# Designing a minibinder for the strand surface of a DUF4367 protein

An exposed set of β-strands poses an awkward chemical problem: nonpolar side chains lie among charged and hydrogen-bonding ones, and a binder that covers them must make up for the water it displaces. The target here, a DUF4367 domain-containing protein from Bacillaceae, offers such a site to a 77-residue minibinder. Every structure, gain, loss and neutral result below is a computational estimate, not a measurement.

Target sequence: MKFKLTYLMLGLLVVLAACNSGGGSSTENQLETLKDNYPEVKTELEKLPEEFRNEITVPSKKSVPLDVSEVEAVAETKLKPYGMNFYYVEDEKRLNVSIKDQKGIDVSLGKDSNQELDNDINGYYSEGGGISKLMWLSENKNALYSIQGVVPPEQDSPFKKEEMVEIANSIIQQRK

Starting binder: MKKRYITNPRPFYDLDTFKPAKDADYVIVDLDEDEGTADVEVYDEDDNLIHEQTVEAPNDLGVIIEYDGKEFLILLA

Each mutant is made from the template, meaning the best design up to that point, and is compared with it. All changes are in the binder.

## The target's Ile131 patch and Lys78 loop

The first mutant is Leu75His, and the verdict is a large predicted loss. In the binder's seventh strand, Leu75 lies against target Ile131 and Val150. Histidine gives up those contacts and only grazes target Asn96 and Gln148. A polar ring is probably a poor substitute for leucine on this aliphatic patch. The starting design remains the template.

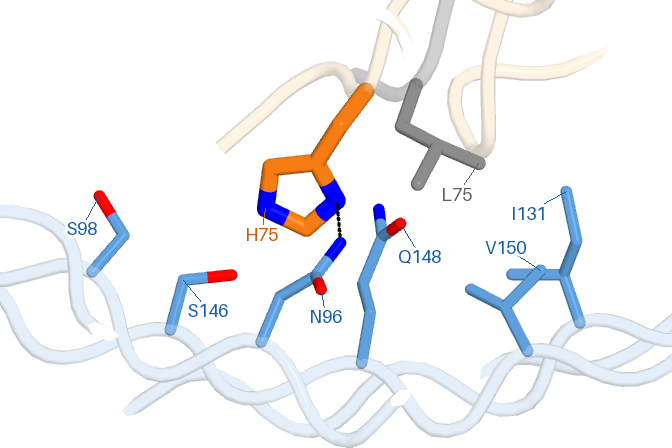
Leu75His, with the old side chain in gray, the new one in orange, and target residues including Asn96, Ile131, Gln148 and Val150 in blue. Dashes in these pictures mark polar contacts in a single prediction; the text follows the consensus of the predictions, so the two can differ.

When it comes to Glu45Tyr/Leu61Asp, predicted binding gets much worse. Both positions are in binder loops: Glu45 makes a backbone hydrogen bond with target Lys78, and Leu61 rests on target Ser126, Glu127, Gly128, Ile131 and Lys133. The mutant cannot be placed reliably on the target, so its contacts are unknown. A carboxylate near target Glu127 may be unfavorable, but either change could be responsible, and both are dropped.

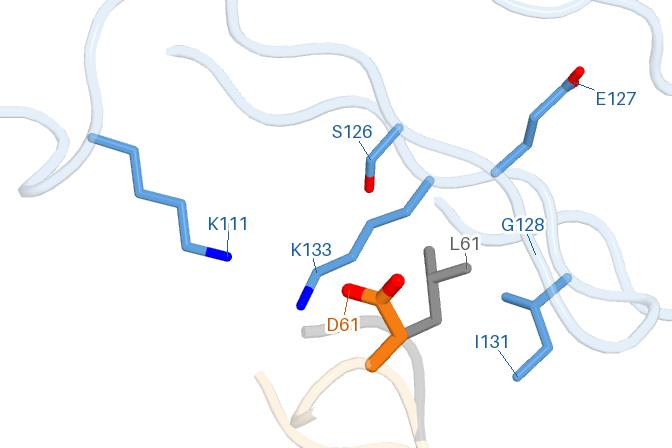
Leu61Asp beside target Ser126, Glu127, Gly128, Ile131 and Lys133.

Here Asp25Glu/Asp44Leu keeps predicted binding about steady. Asp25, in the binder's third strand, forms a salt bridge with target Lys78, which the longer glutamate hardly reaches. Binder loop position 44 has no lasting contact in either form. Elsewhere, binder Phe18 picks up target Val151 and Pro152, and binder Pro20 meets target Arg94, perhaps offsetting the lost bridge. The template is unchanged.

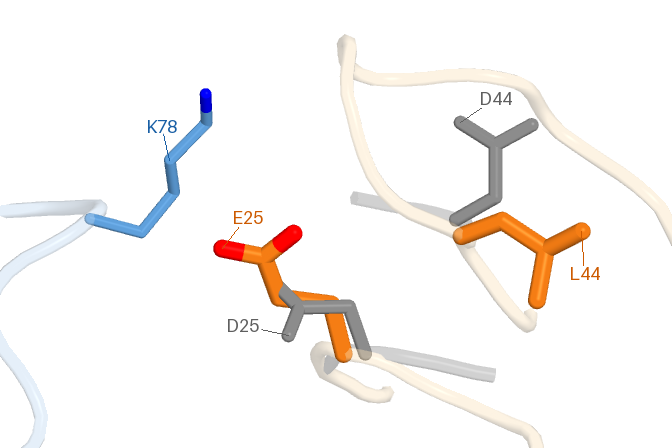
Asp25Glu/Asp44Leu, shown with target Lys78.

## Around target Tyr87 and Ser126

For Lys3Ile/Pro11Ser, the verdict is a predicted gain. Binder loop residue Pro11 leans on target Tyr87, and serine replaces that contact with a hydrogen bond. In the binder's first strand, Lys3 has no regular partner, while Ile3 just brushes target Lys111. Binder Glu33 gains a salt bridge to that lysine and binder Asp60 also settles against it, although binder Tyr13 loses its packing with target Arg94. The new hydrogen bond may help, as may removing a positive charge near a target lysine. Both changes enter the template.

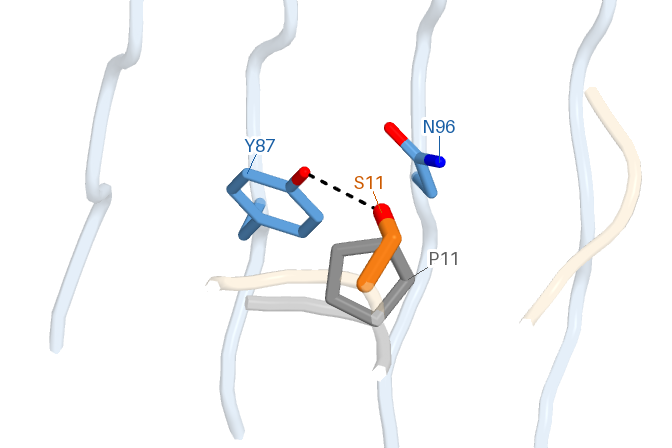
Pro11Ser next to target Tyr87 and Asn96.

With Asp47Gln/Leu61Gln, modelled binding gets much worse. Binder loop residue Asp47 forms a salt bridge with target Lys78, which neutral glutamine scarcely contacts. Binder Gln61 hydrogen-bonds to target Ser126 but lacks leucine's contacts with target Gly128 and Lys133, and binder Asp60 loses its salt bridge to that same Lys133. Weaker charge pairing in both regions plausibly contributes. Neither change is kept.

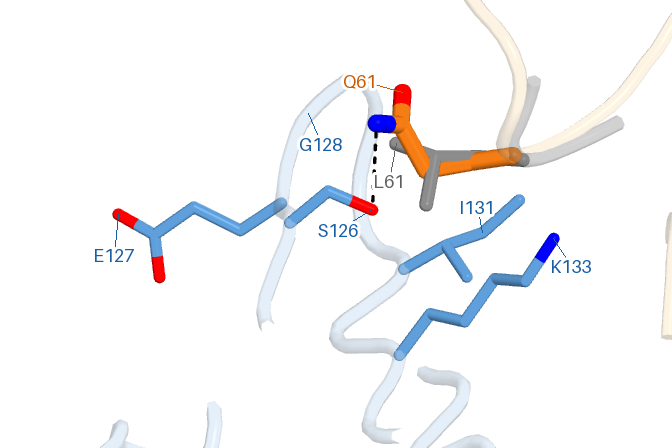
Leu61Gln among target Ser126, Glu127, Gly128, Ile131 and Lys133.

Here Thr7Met/Leu73Lys lowers predicted binding. Position 7, in the binder's first strand, only skims target Glu76 with either side chain. In its seventh strand, Lys73 makes fuller contact with target Ile131 than leucine does, but brings a charge to a nonpolar partner. Binder Asp60 also loses its hydrogen bond and packing with target Tyr124. Either effect might account for the decline, and the template stands.

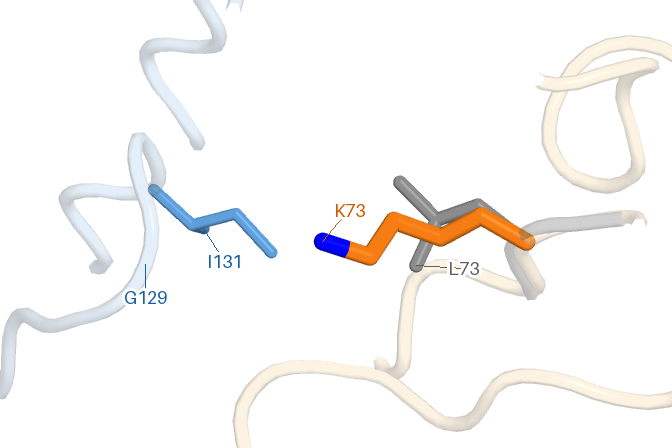
Leu73Lys near target Gly129 and Ile131.

The verdict on Ile6Leu/Leu61Ser is a computed loss. In the binder's first strand, Leu6 preserves isoleucine's contact with target Leu79 and the backbone hydrogen bond with target Lys100. Binder Ser61 hydrogen-bonds to target Ser126 and, through backbone, to target Gln148, but no longer covers target Glu127, Gly128 or Lys133. The salt bridge from binder Asp60 to target Lys133 disappears again. The added hydrogen bonds apparently fail to compensate, and the mutant is set aside.

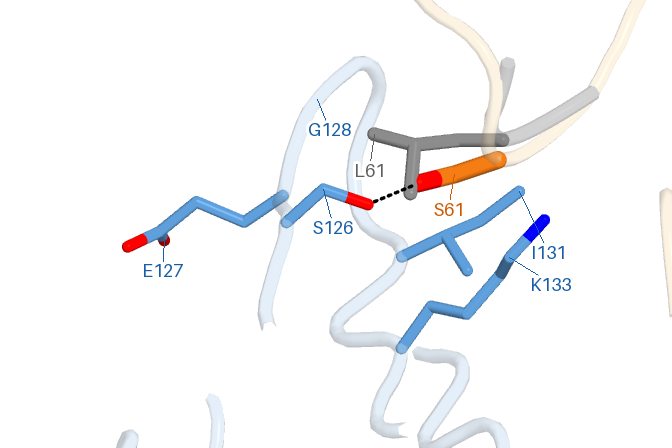
Leu61Ser with target Ser126, Glu127, Gly128, Ile131 and Lys133.

As for Phe18Ser/Leu61Asn, predicted binding stays about where it was. Binder loop residue Phe18 lies against target Glu92 and Pro152, whereas serine merely grazes target Arg94. Binder Asn61 keeps contact with target Ser126 and Ile131, and both it and binder Asp60 hydrogen-bond to that serine. This time the salt bridge from binder Asp60 to target Lys133 is not lost, which may help explain why a polar replacement is tolerated. The template keeps Phe18 and Leu61.

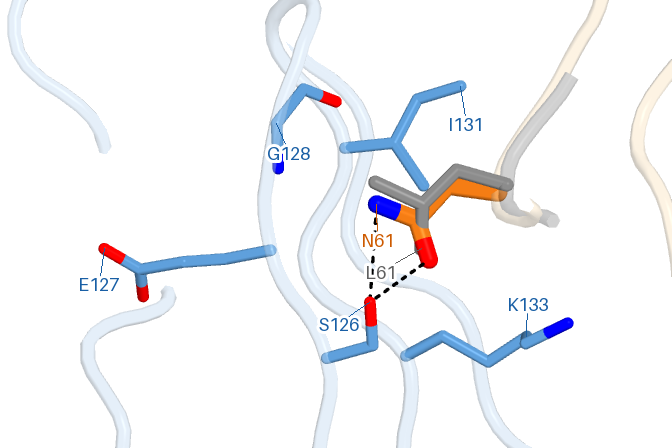
Leu61Asn facing target Ser126, Glu127, Gly128, Ile131 and Lys133.

## The binder's second strand, adjoining loop and C-terminus

Here Phe12Met/Glu66Thr raises predicted binding. These positions, in the binder's second and sixth strands, make no sustained contact with the target before or after. The visible difference is that binder Tyr13 regains its packing against target Arg94. An indirect effect on the binder's shape is possible, but the contacts do not settle the cause or which change matters. Both are carried forward.

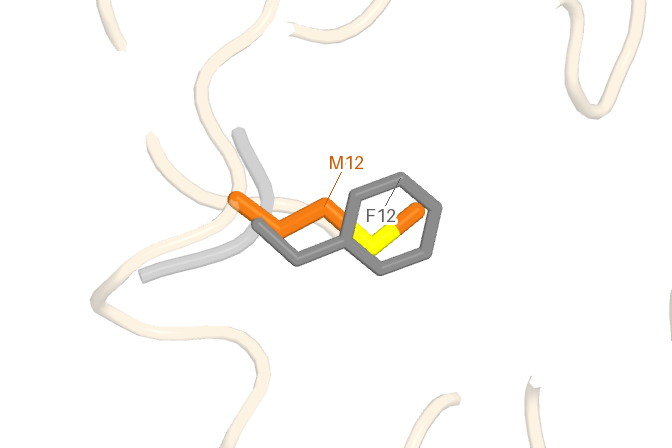
Phe12Met, with no target residue close enough to be drawn.

Next is Ala77Arg, and the verdict is a predicted loss. The binder's terminal alanine sits lightly against target Ser98, Ser146 and Gln148. Arginine forms a salt bridge with target Glu76 and hydrogen bonds with target Asn85 and Ser98, while binder Thr7 loses a hydrogen bond to that glutamate. The new interactions may not repay the cost of desolvating and ordering a long charged side chain. Alanine stays.

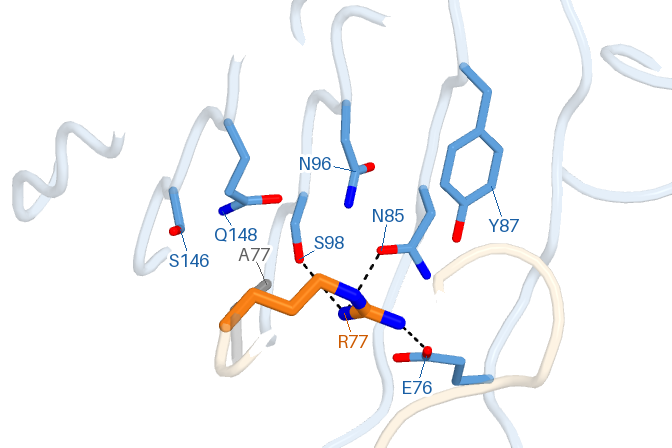
Ala77Arg amid target Glu76, Asn85, Ser98, Ser146 and Gln148.

When it comes to Arg10Asp/Tyr13Ala, computed binding gets much worse. Binder loop residue Arg10 forms salt bridges with target Glu40 and Glu72 and lies along target Val74 and Tyr87. Tyr13, in the binder's second strand, contacts target Arg94 and hydrogen-bonds to target Asn96. No dependable bound arrangement emerges for the mutant. Aspartate would be expected to repel the glutamates, though truncating the tyrosine may also hurt. Both changes are discarded.

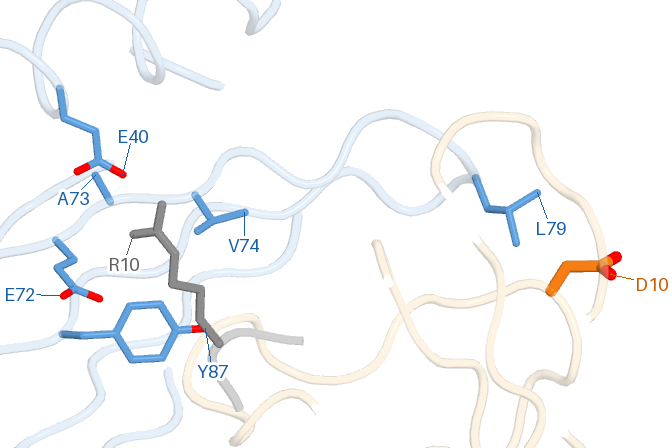
Arg10Asp, laid onto the earlier design's pose, with target Glu40, Glu72, Val74 and Tyr87.

Here Tyr13Leu raises modelled binding. Leucine keeps the contact with target Arg94 and gives up the hydrogen bond to target Asn96, so that bond appears dispensable. A smaller nonpolar side chain may fit beside the arginine without having a hydroxyl to satisfy, although the contacts alone do not explain the gain. Leu13 joins the template.

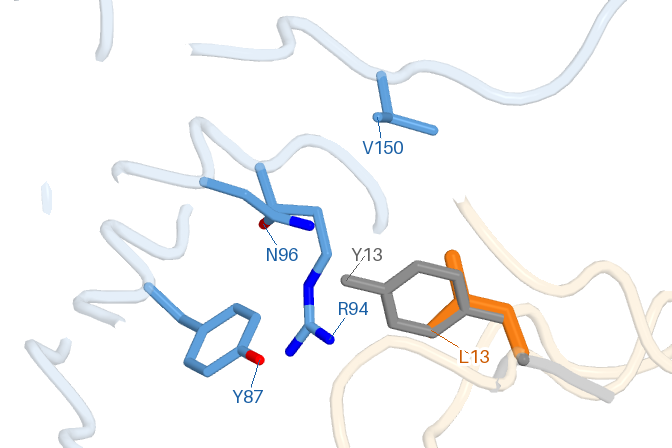
Tyr13Leu beside target Tyr87, Arg94, Asn96 and Val150.

## The target's loop lysines

For Asp25Tyr/Asp47Trp, the verdict is a predicted loss. Binder Asp25 has only a marginal contact with target Lys78 in this template, and tyrosine finds no stable partner. Binder Trp47 lies against target Lys78 and Leu79 but cannot reproduce aspartate's salt bridge, and binder Tyr26 loses its own contact with that leucine. Aromatic bulk seems a poor exchange for charge pairing at this loop. The template keeps both aspartates.

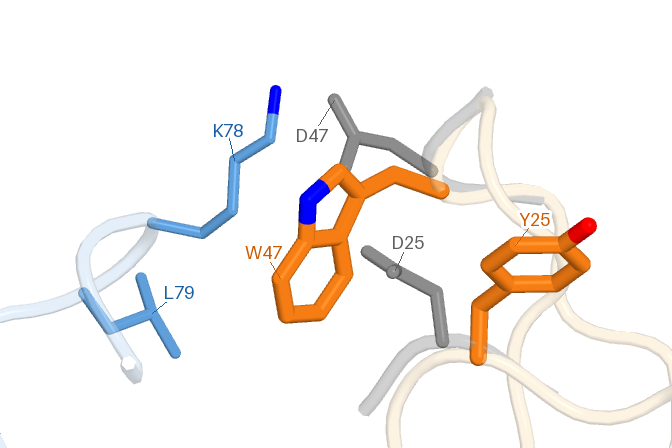
Asp25Tyr/Asp47Trp near target Lys78 and Leu79.

With Glu33Trp/Gly62Lys, predicted binding gets much worse. Binder loop position 33 trades a salt bridge with target Lys111 for contact with target Tyr124. Gly62, in the binder's sixth strand, just reaches target Ile131, while lysine has no consistent partner. Binder Leu13 and Phe18 also lose contact with target Arg94 and Glu92, respectively. These wider losses suggest a shift in how the binder sits, possibly from fitting a long side chain in place of glycine. Neither change is adopted.

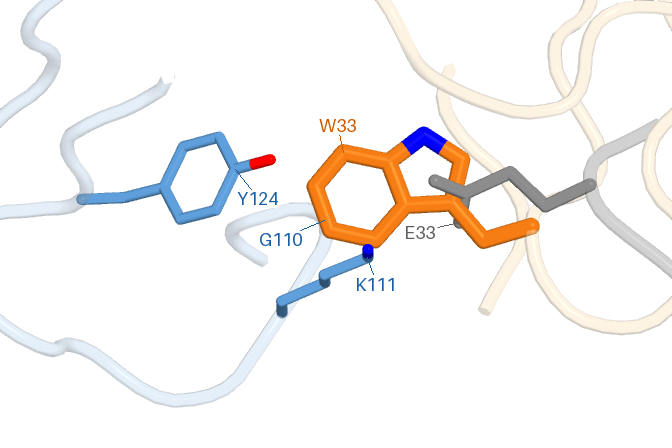
Glu33Trp with target Gly110, Lys111 and Tyr124.

## The binder loops at Arg10 and Leu61

Here Ile6Asp/Arg10Ile lowers computed binding. Binder Asp6 retains the contacts with target Leu79 and Lys100 and adds a salt bridge to the latter. Binder Ile10 still covers target Val74 and Tyr87, but lacks arginine's salt bridges with target Glu40 and Glu72 and its backbone hydrogen bond with target Arg94. The new charge pair probably does not make up for those lost. The template is retained.

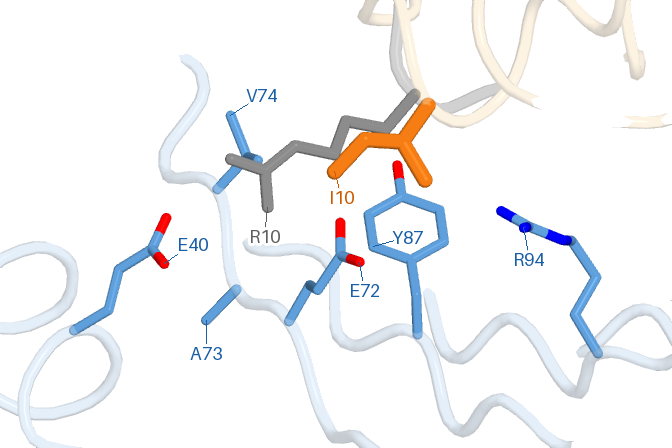
Arg10Ile among target Glu40, Glu72, Val74, Tyr87 and Arg94.

The verdict on Arg10Met/Ser11Leu is a large predicted loss. Binder Met10 touches target Glu72 and Tyr87 but has no charge to pair with the glutamates. Binder Leu11 replaces serine's hydrogen bond to target Tyr87 with packing against that residue and target Asn96. The loop seems to need polar interactions as well as coverage, although the share of each change is unknown. Both are dropped.

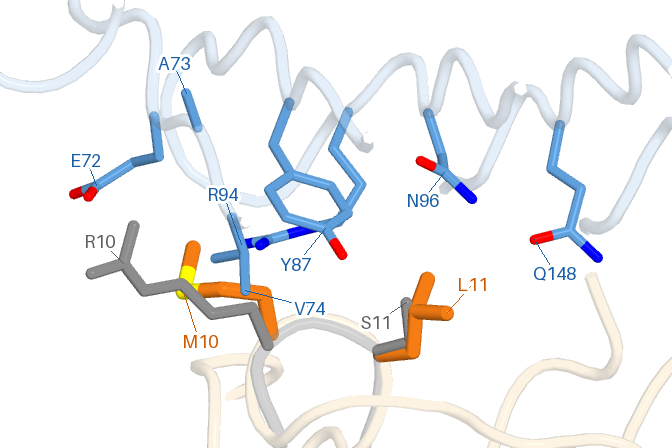
Arg10Met/Ser11Leu next to target Glu72, Val74, Tyr87 and Asn96.

As for Leu61Lys, modelled binding gets worse. Lysine keeps leucine's contacts with target Ser126, Glu127, Gly128, Ile131 and Lys133, and adds a hydrogen bond to target Ser126 and a backbone one to target Gln148. Lost contacts therefore cannot explain the result. Partly burying a positive charge beside target Lys133 is a plausible cost. Leucine stays.

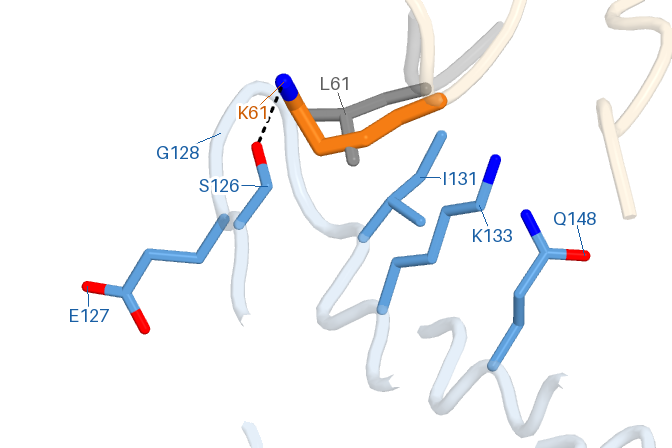
Leu61Lys with target Ser126, Glu127, Ile131, Lys133 and Gln148.

## The whole interface

The best design carries Lys3Ile/Pro11Ser/Phe12Met/Tyr13Leu/Glu66Thr. It is predicted to bind far better than the starting design, and its interface is modelled with confidence.

Final binder: MKIRYITNPRSMLDLDTFKPAKDADYVIVDLDEDEGTADVEVYDEDDNLIHEQTVEAPNDLGVIITYDGKEFLILLA

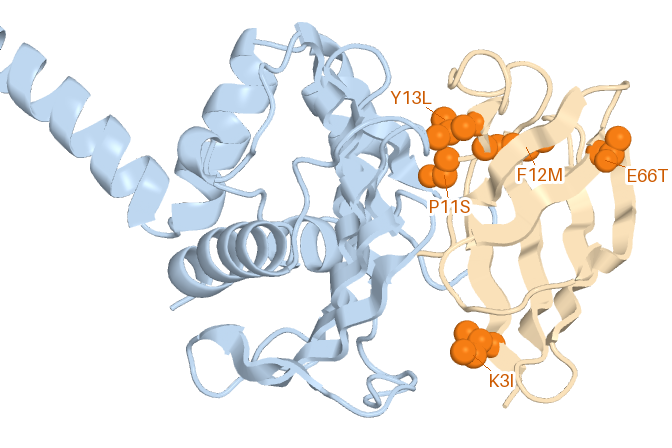
The final complex, with the target in pale blue, the binder in pale orange and the side chains that differ from the start as orange spheres.

The predictions favor a binder that matches this mixed surface patch by patch. Arginine at binder position 10 pairs with target Glu40 and Glu72 while covering target Val74 and Tyr87, and every mutant that replaces it fares worse, though each carries a second change. Nearby, the favored binder has a small hydrogen-bonding residue at position 11 and leucine at position 13, against target Arg94. Its Ile3, Met12 and Thr66 come from paired changes and make little or no contact, so their individual value is unknown.

Around target Ile131, the predictions prefer aliphatic side chains: leucine at binder position 75 over histidine, and at position 61 over lysine, with asparagine tolerated at 61 in one pairing. They also favor keeping the binder's acids opposite target lysines, with Asp47 facing target Lys78, and Glu33 and Asp60 facing target Lys111.

The changes to avoid, by these predictions, are new charges around the target's Ile131 patch, arginine at the binder's C-terminus, and large nonpolar groups in place of salt bridges. Extra hydrogen bonds are not by themselves a reason to expect tighter binding.